Side-chain replacements in a minibinder against a Deinococcus 2'-5' RNA ligase family protein

The target was a 2'-5' RNA ligase family protein from Deinococcus.

Target sequence: MPASDPSPLSLPAGPSCPNPADSGVTDGSYSLVAWPPPRLDGWLRRLQEQLGVSGFGVPHINLRAPFRTELSRRELIERFRDVLDGASSFEVTVKGFKRYKSVIFLECETSARMLYLHLMALSVGPSTRSPYDGESYAPHLTLALGVLPWAEEDLWERVEAMELPLTRFQVSALSLTIEEKGEFVELHTYPLTDPEAPDAGEISSPTEPAG

Starting binder: GILVGYNGLANLILNKRAPIVDIKDMVEKMVKYLRENATSEIDKKLLEVVEDLLKKIEEEGPEEVEPTEKQKEIIEEYQKEFLEENKESIERFI

In silico complex, binder last:
Amino acid sequence: MPASDPSPLSLPAGPSCPNPADSGVTDGSYSLVAWPPPRLDGWLRRLQEQLGVSGFGVPHINLRAPFRTELSRRELIERFRDVLDGASSFEVTVKGFKRYKSVIFLECETSARMLYLHLMALSVGPSTRSPYDGESYAPHLTLALGVLPWAEEDLWERVEAMELPLTRFQVSALSLTIEEKGEFVELHTYPLTDPEAPDAGEISSPTEPAG
Amino acid sequence: GILVGYNGLANLILNKRAPIVDIKDMVEKMVKYLRENATSEIDKKLLEVVEDLLKKIEEEGPEEVEPTEKQKEIIEEYQKEFLEENKESIERFI
Repeated sequence: MPASDPSPLSLPAGPSCPNPADSGVTDGSYSLVAWPPPRLDGWLRRLQEQLGVSGFGVPHINLRAPFRTELSRRELIERFRDVLDGASSFEVTVKGFKRYKSVIFLECETSARMLYLHLMALSVGPSTRSPYDGESYAPHLTLALGVLPWAEEDLWERVEAMELPLTRFQVSALSLTIEEKGEFVELHTYPLTDPEAPDAGEISSPTEPAG
Repeated sequence: GILVGYNGLANLILNKRAPIVDIKDMVEKMVKYLRENATSEIDKKLLEVVEDLLKKIEEEGPEEVEPTEKQKEIIEEYQKEFLEENKESIERFI
């Protein structure tokens, strides 16, 4: 059980309600994300605690990188609902740990379905747009941000050959989140539909929804 | 909010938390790195701080050593400049 950070899955109000503190007028940053399944989420959080590192908020895969908008939260929720309507669940394949200057992350394959959903999410506006969205989109799960230079090699040596608890999982929901003043909050969850056709995806992973 | 939870320097020196990391060993690596690479004024100030802390760790053990308030300010200033220098990487992976 993850213990120490507030989870975006910890609701201050009833489980079916939007966040009641939502004023709609904020300088916060929104994202559309997929949550890793509980086994991978828990494993990553324990590893972060052991290494003394963290990412941004809790473990997640951006389908759309952080953005700002003048749309009200209600309008934003409705526009994502419209573009995601009827979208199919999809499989994520995690390839392994990679490093970038001051960052360690898990690289994911960019499937055609992920790219399609990314582009649908990116169509929601008016809004700012990350330079890492669009043609540069590369899905990942960040383990560590801001790794200091004297720690980079030691941390890399500890993680580079670790066996992951799982490398494939199904995503059956996407979540719209906001970060404000260090607080990472889930605003809405969009269920994805099970594929009807055989070419919609391989059935190979547990179907536990991320929260 | 981007400062929460990803600053290994604060965890190692200020909070002494990271169960699989030897604090003395990491401070030794900090000193070695900074001796070889410090170019800015804040790098040099941090080097003086960590050399002082290492000496105290060697004399008294890591549990007895606490940075002064001035030393904490230097550590925090370095962290701010490091985050700014690595803003591209951070923005890419949040």

All structures and binding outcomes here were computed, and none was measured.

The first mutant combined V4S, D25E and I94Q in the binder, and its predicted effect was positive. Terminal Q94 gave up the target's P66 but kept F56 and the backbone hydrogen bonds to H60 and N62. S4 only grazed target S54, and E25 had no steady partner. The binder also shifted, so no single replacement explained the gain. This became the template.

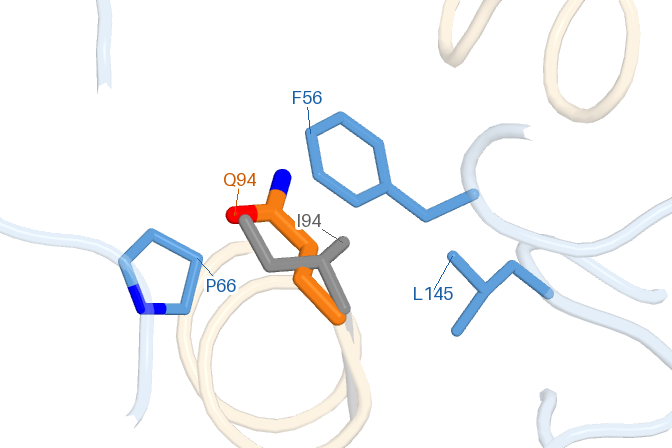
I94Q near target F56, P66 and L145, with the old side chain gray, the new one orange and target residues blue. Only one of the repeated predictions is pictured each time, with dashes for its possible hydrogen bonds; the discussion ignores those that don't recur across predictions.

L34F, S89Y, R92V and Q94A were predicted to destabilize the complex greatly. Y89 lost serine's hydrogen bonds to target K101 and S102, V92 lost arginine's to Y100, and A94 no longer bonded to N62. These polar losses probably outweighed F34's new contact with target W150.

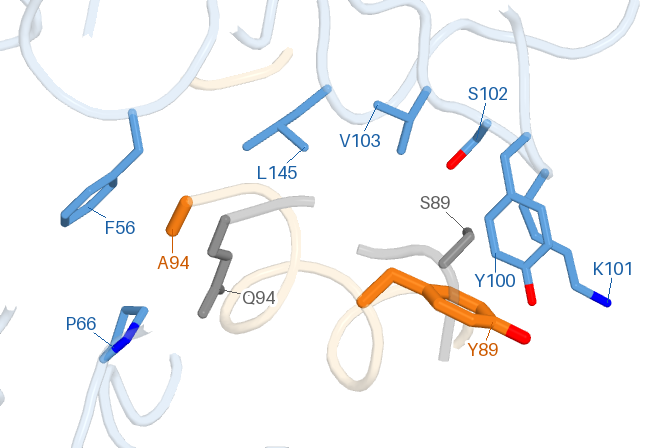
Q94A and S89Y near target F56, Y100, K101 and S102.

For L9F, L34M and F82Y, the predicted effect was negative. F9 and M34 both touched target W150, while Y82 kept L148 and P149 and hydrogen-bonded to the V147 backbone. Binder S89 lost its bond to target S102, but the contacts offered no clear explanation.

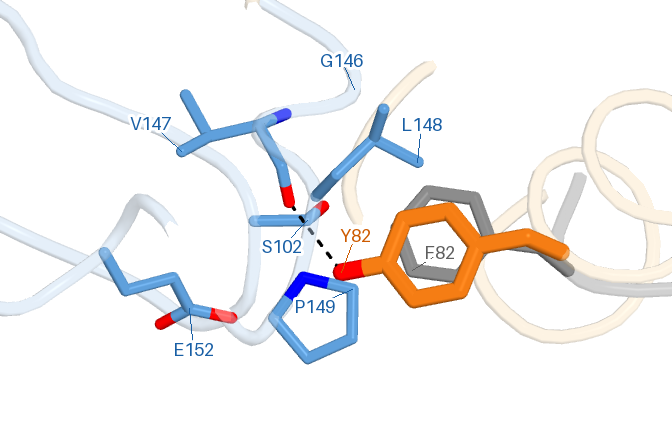
F82Y beside target S102, V147, L148 and P149.

Combining L34A, E88K and E91F had a strongly negative predicted effect. Binder E88 had rested against target Y100 and hydrogen-bonded to it; lysine did neither. That loss may have mattered more than F91's new contacts with target S130 and Y132.

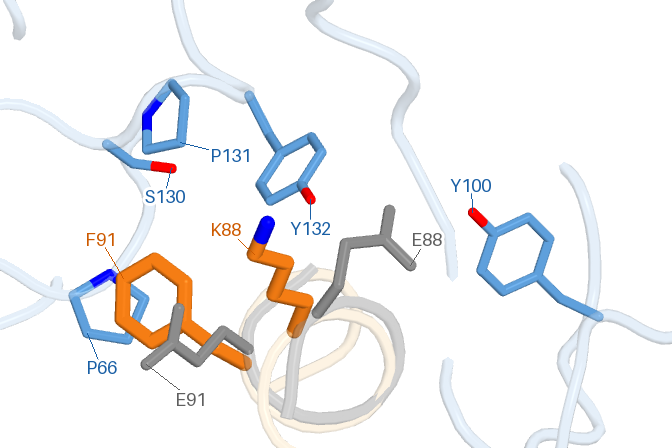
E91F and E88K near target Y100, S130 and Y132.

A mutant with L9V, I20L, F82E and I90N was predicted to be much less stable in complex. Binder F82 had covered target G146, L148 and P149, whereas E82 reached only L148, placing a charge against a nonpolar patch. V9 largely withdrew from target W150. New hydrogen bonds from L20 to target Q50 and R158, and from N90 to S102 and G146, apparently did not compensate.

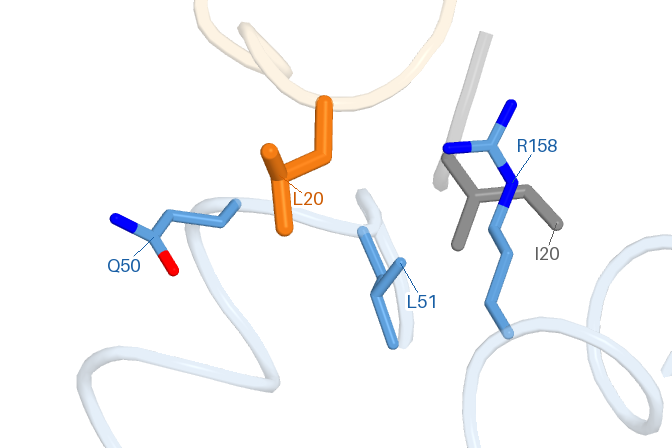
I20L near target Q50, L51 and R158, with the old binder overlaid on the new pose.

K29G, F82V, E85Q and E88D also gave a large negative predicted effect. Glycine removed the salt bridge to target D154, the smaller V82 retained only L148, and D88 lost Y100. Any of these could have contributed.

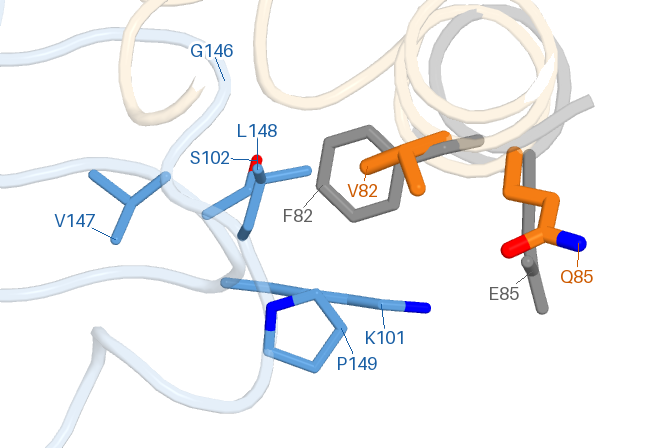
F82V and E85Q near target K101, G146, L148 and P149.

S4A, M30F and L46R were predicted to destabilize the complex severely. A4 still just brushed target S54 and F30 kept W150, but R46 lost leucine's contact with that tryptophan. Arginine was probably a poor fit for this hydrophobic cluster, and binder K29 lost its salt bridge too.

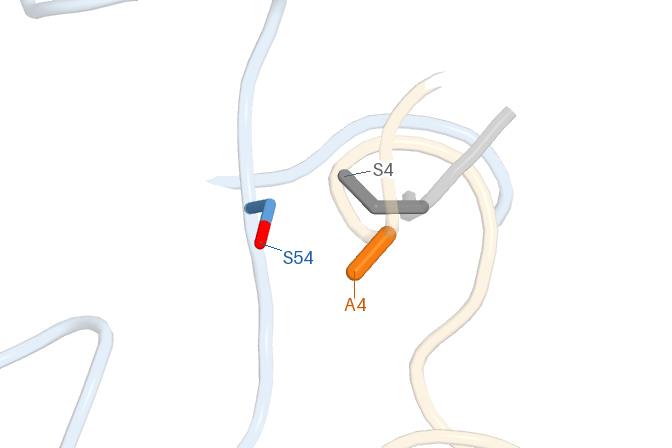
S4A beside target S54.

With K29R, Y78A and E88Y, the predicted effect was strongly negative. R29 preserved the salt bridge to target D154, making the other replacements likelier causes. A78 lost the aromatic contact with target W150, as binder L46 also came away from it, and Y88 lost Y100.

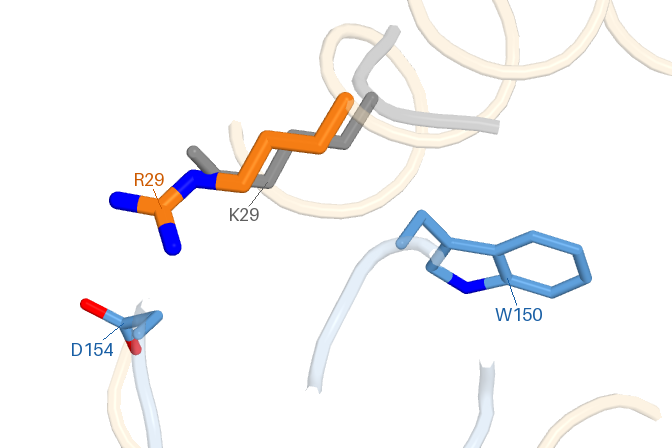
K29R near target W150 and D154.

Substantial destabilization was predicted for S4T, L9F, Y33L and E88P. L33 kept target W150 but lost P149, and this time F9 left W150. P88 gave up target Y100, and proline may also have disturbed the binder's fourth helix.

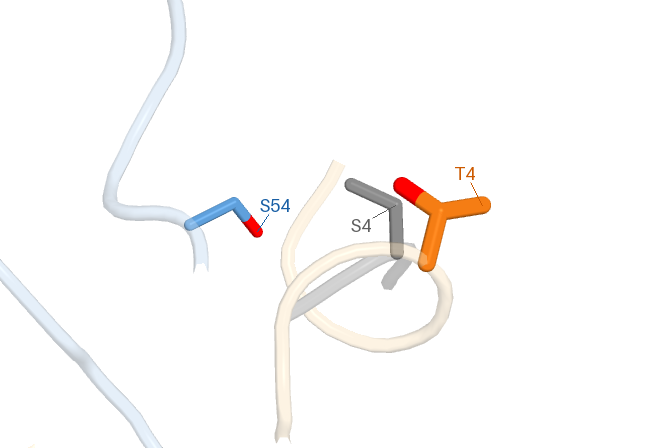
S4T beside target S54.

The predicted effect of V50L, E76Y and F82H was very negative. Binder positions 50 and 76 had no steady target contact before or after. H82 kept target L148 and P149, lost G146 and hydrogen-bonded to the V147 backbone. A smaller, more polar ring may have suited this patch poorly, though effects within the binder could not be excluded.

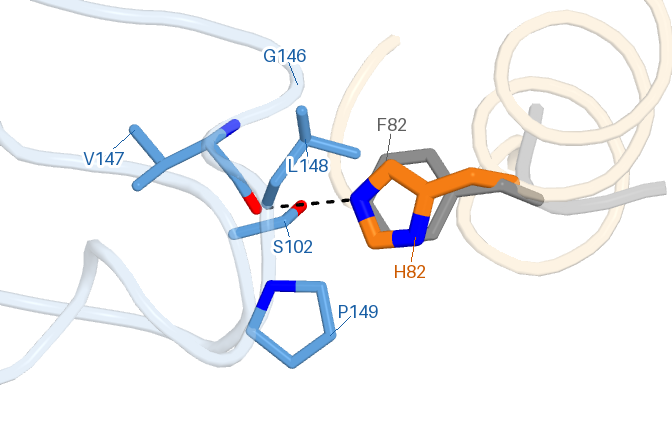
F82H beside target G146, V147, L148 and P149.

L9A, N86H and I90V were predicted to destabilize the complex. A9 still reached target W150, and position 90 remained peripheral. H86 touched target S102 without asparagine's hydrogen bond, and binder S89 lost its bond to the K101 backbone, suggesting that this loop favored small polar partners.

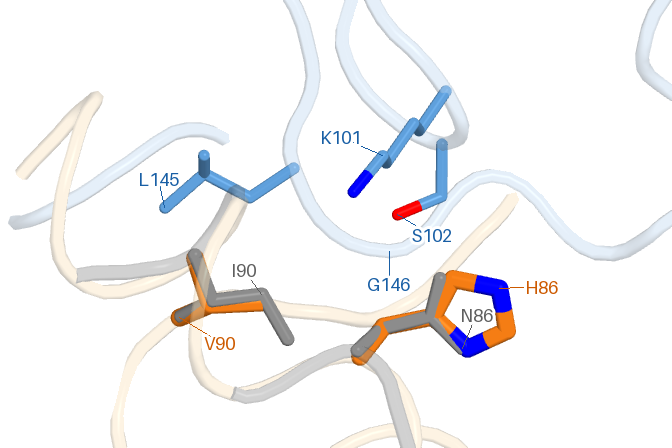
N86H and I90V near target K101, S102, L145 and G146.

Together, L9F, L46V and F93V had a large negative predicted effect. Both F9 and V46 lost target W150. V93 still met target Y100, V103 and F105, but valine probably filled that aromatic pocket less well than phenylalanine. Neighboring binder Q94 also lost its bond to target H60.

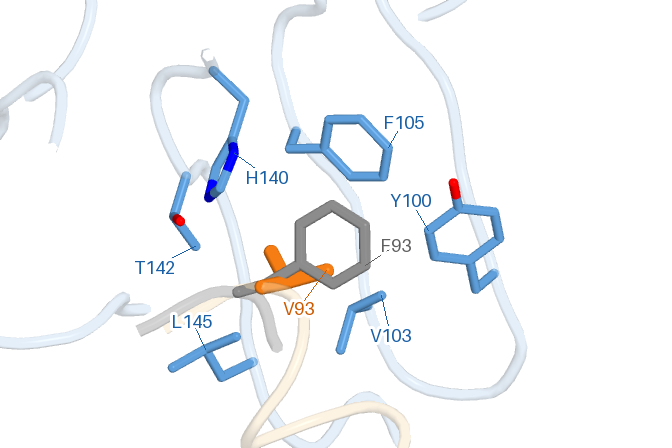
F93V among target Y100, V103, F105 and H140.

For Y6F, L34V, E85D and E88D, the prediction was destabilization. F6 only skimmed target G146 and L148, and V34 gained W150 while binder L46 lost it. D88 again missed target Y100, plausibly because aspartate is a carbon shorter than glutamate.

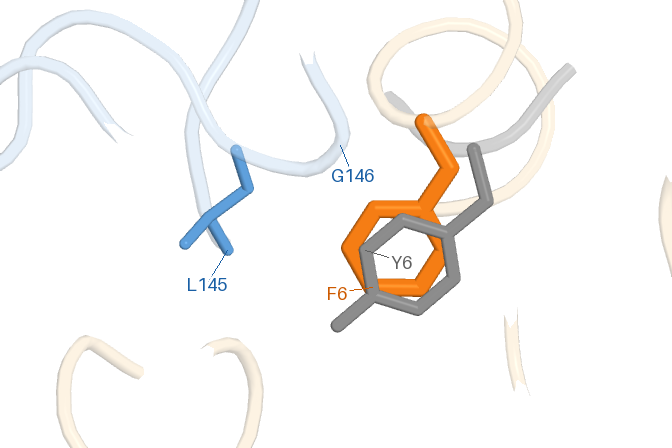
Y6F near target L145 and G146.

F82T, S89F and Q94Y produced a strongly negative predicted effect. T82 held only target L148, and F89 could not make serine's side-chain hydrogen bonds. Y94 added target P66 and L145, but the binder shifted and its N86 lost the bond to S102. The added bulk seemingly did not offset these losses.

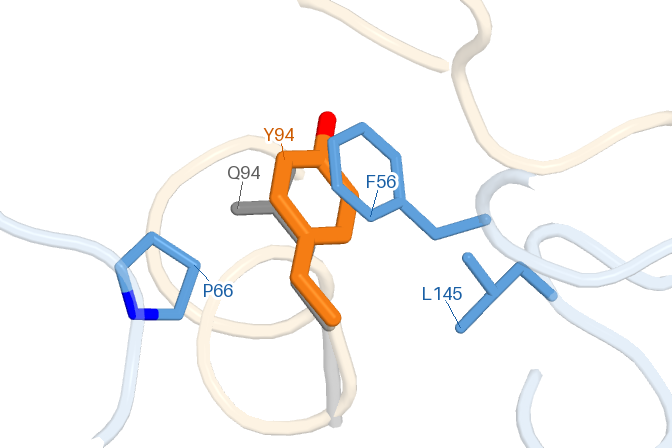
Q94Y near target F56, P66 and L145.

N11D, V21Y, I23F and E64N were predicted to stabilize the complex. Unlike valine, Y21 reached target D154 and hydrogen-bonded to it, while the other replaced positions still had no steady target contact. The backbones of binder I2 and L3 also formed hydrogen bonds with target G52, and L3 with L148. Either development could have helped, though no replacement was tested alone. This mutant became the template.

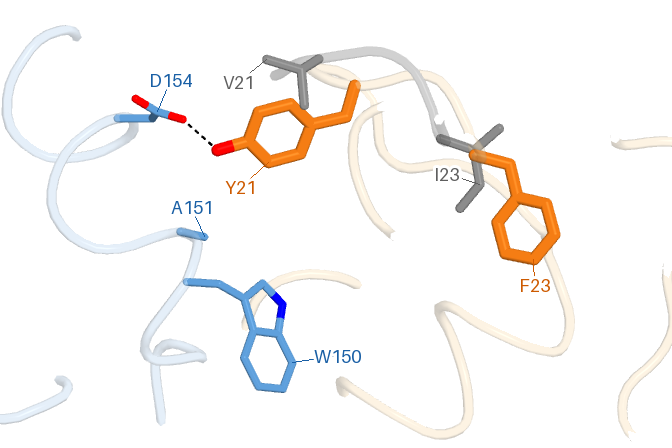
V21Y and I23F near target W150, A151 and D154.

That template was the best design overall, carrying V4S, N11D, V21Y, I23F, D25E, E64N and I94Q, and its interface was predicted with confidence.

Final binder: GILSGYNGLADLILNKRAPIYDFKEMVEKMVKYLRENATSEIDKKLLEVVEDLLKKIEEEGPENVEPTEKQKEIIEEYQKEFLEENKESIERFQ

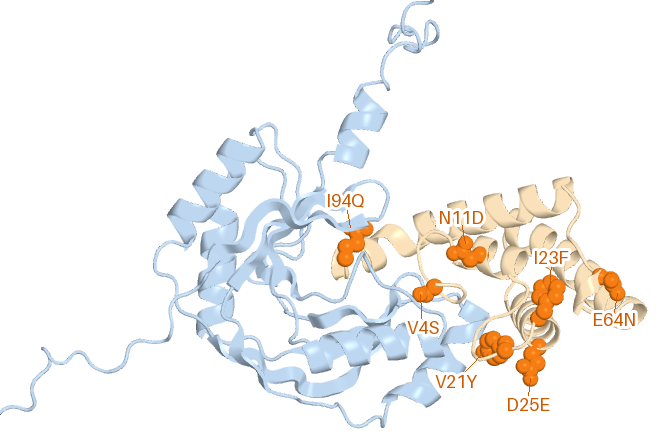
The final complex, with the target pale blue, the binder pale orange and side chains differing from the start as orange spheres.

Since replacements always came in groups, the preferences at individual positions are inferences. The predictions favored surrounding target W150 with hydrophobic and aromatic side chains, supplied by binder L9, M26, M30, Y33, L46 and Y78. They favored phenylalanine at binder 82, against target G146 to P149, and at 93, among Y100, V103, F105 and H140.

The polar contacts favored were binder N86 and S89 at the target's K101 and S102 loop, E88 and R92 at Y100, and a positive charge at 29 with Y21 beside D154. The binder's ends were anchored largely through backbone hydrogen bonds, from its first residues to target G52, S54, L145, G146 and L148, and from Q94 to H60 and N62.

The predictions argued against smaller or more polar residues at binder 82, large aromatics at 89, replacing E88, and thinning the cluster around target W150.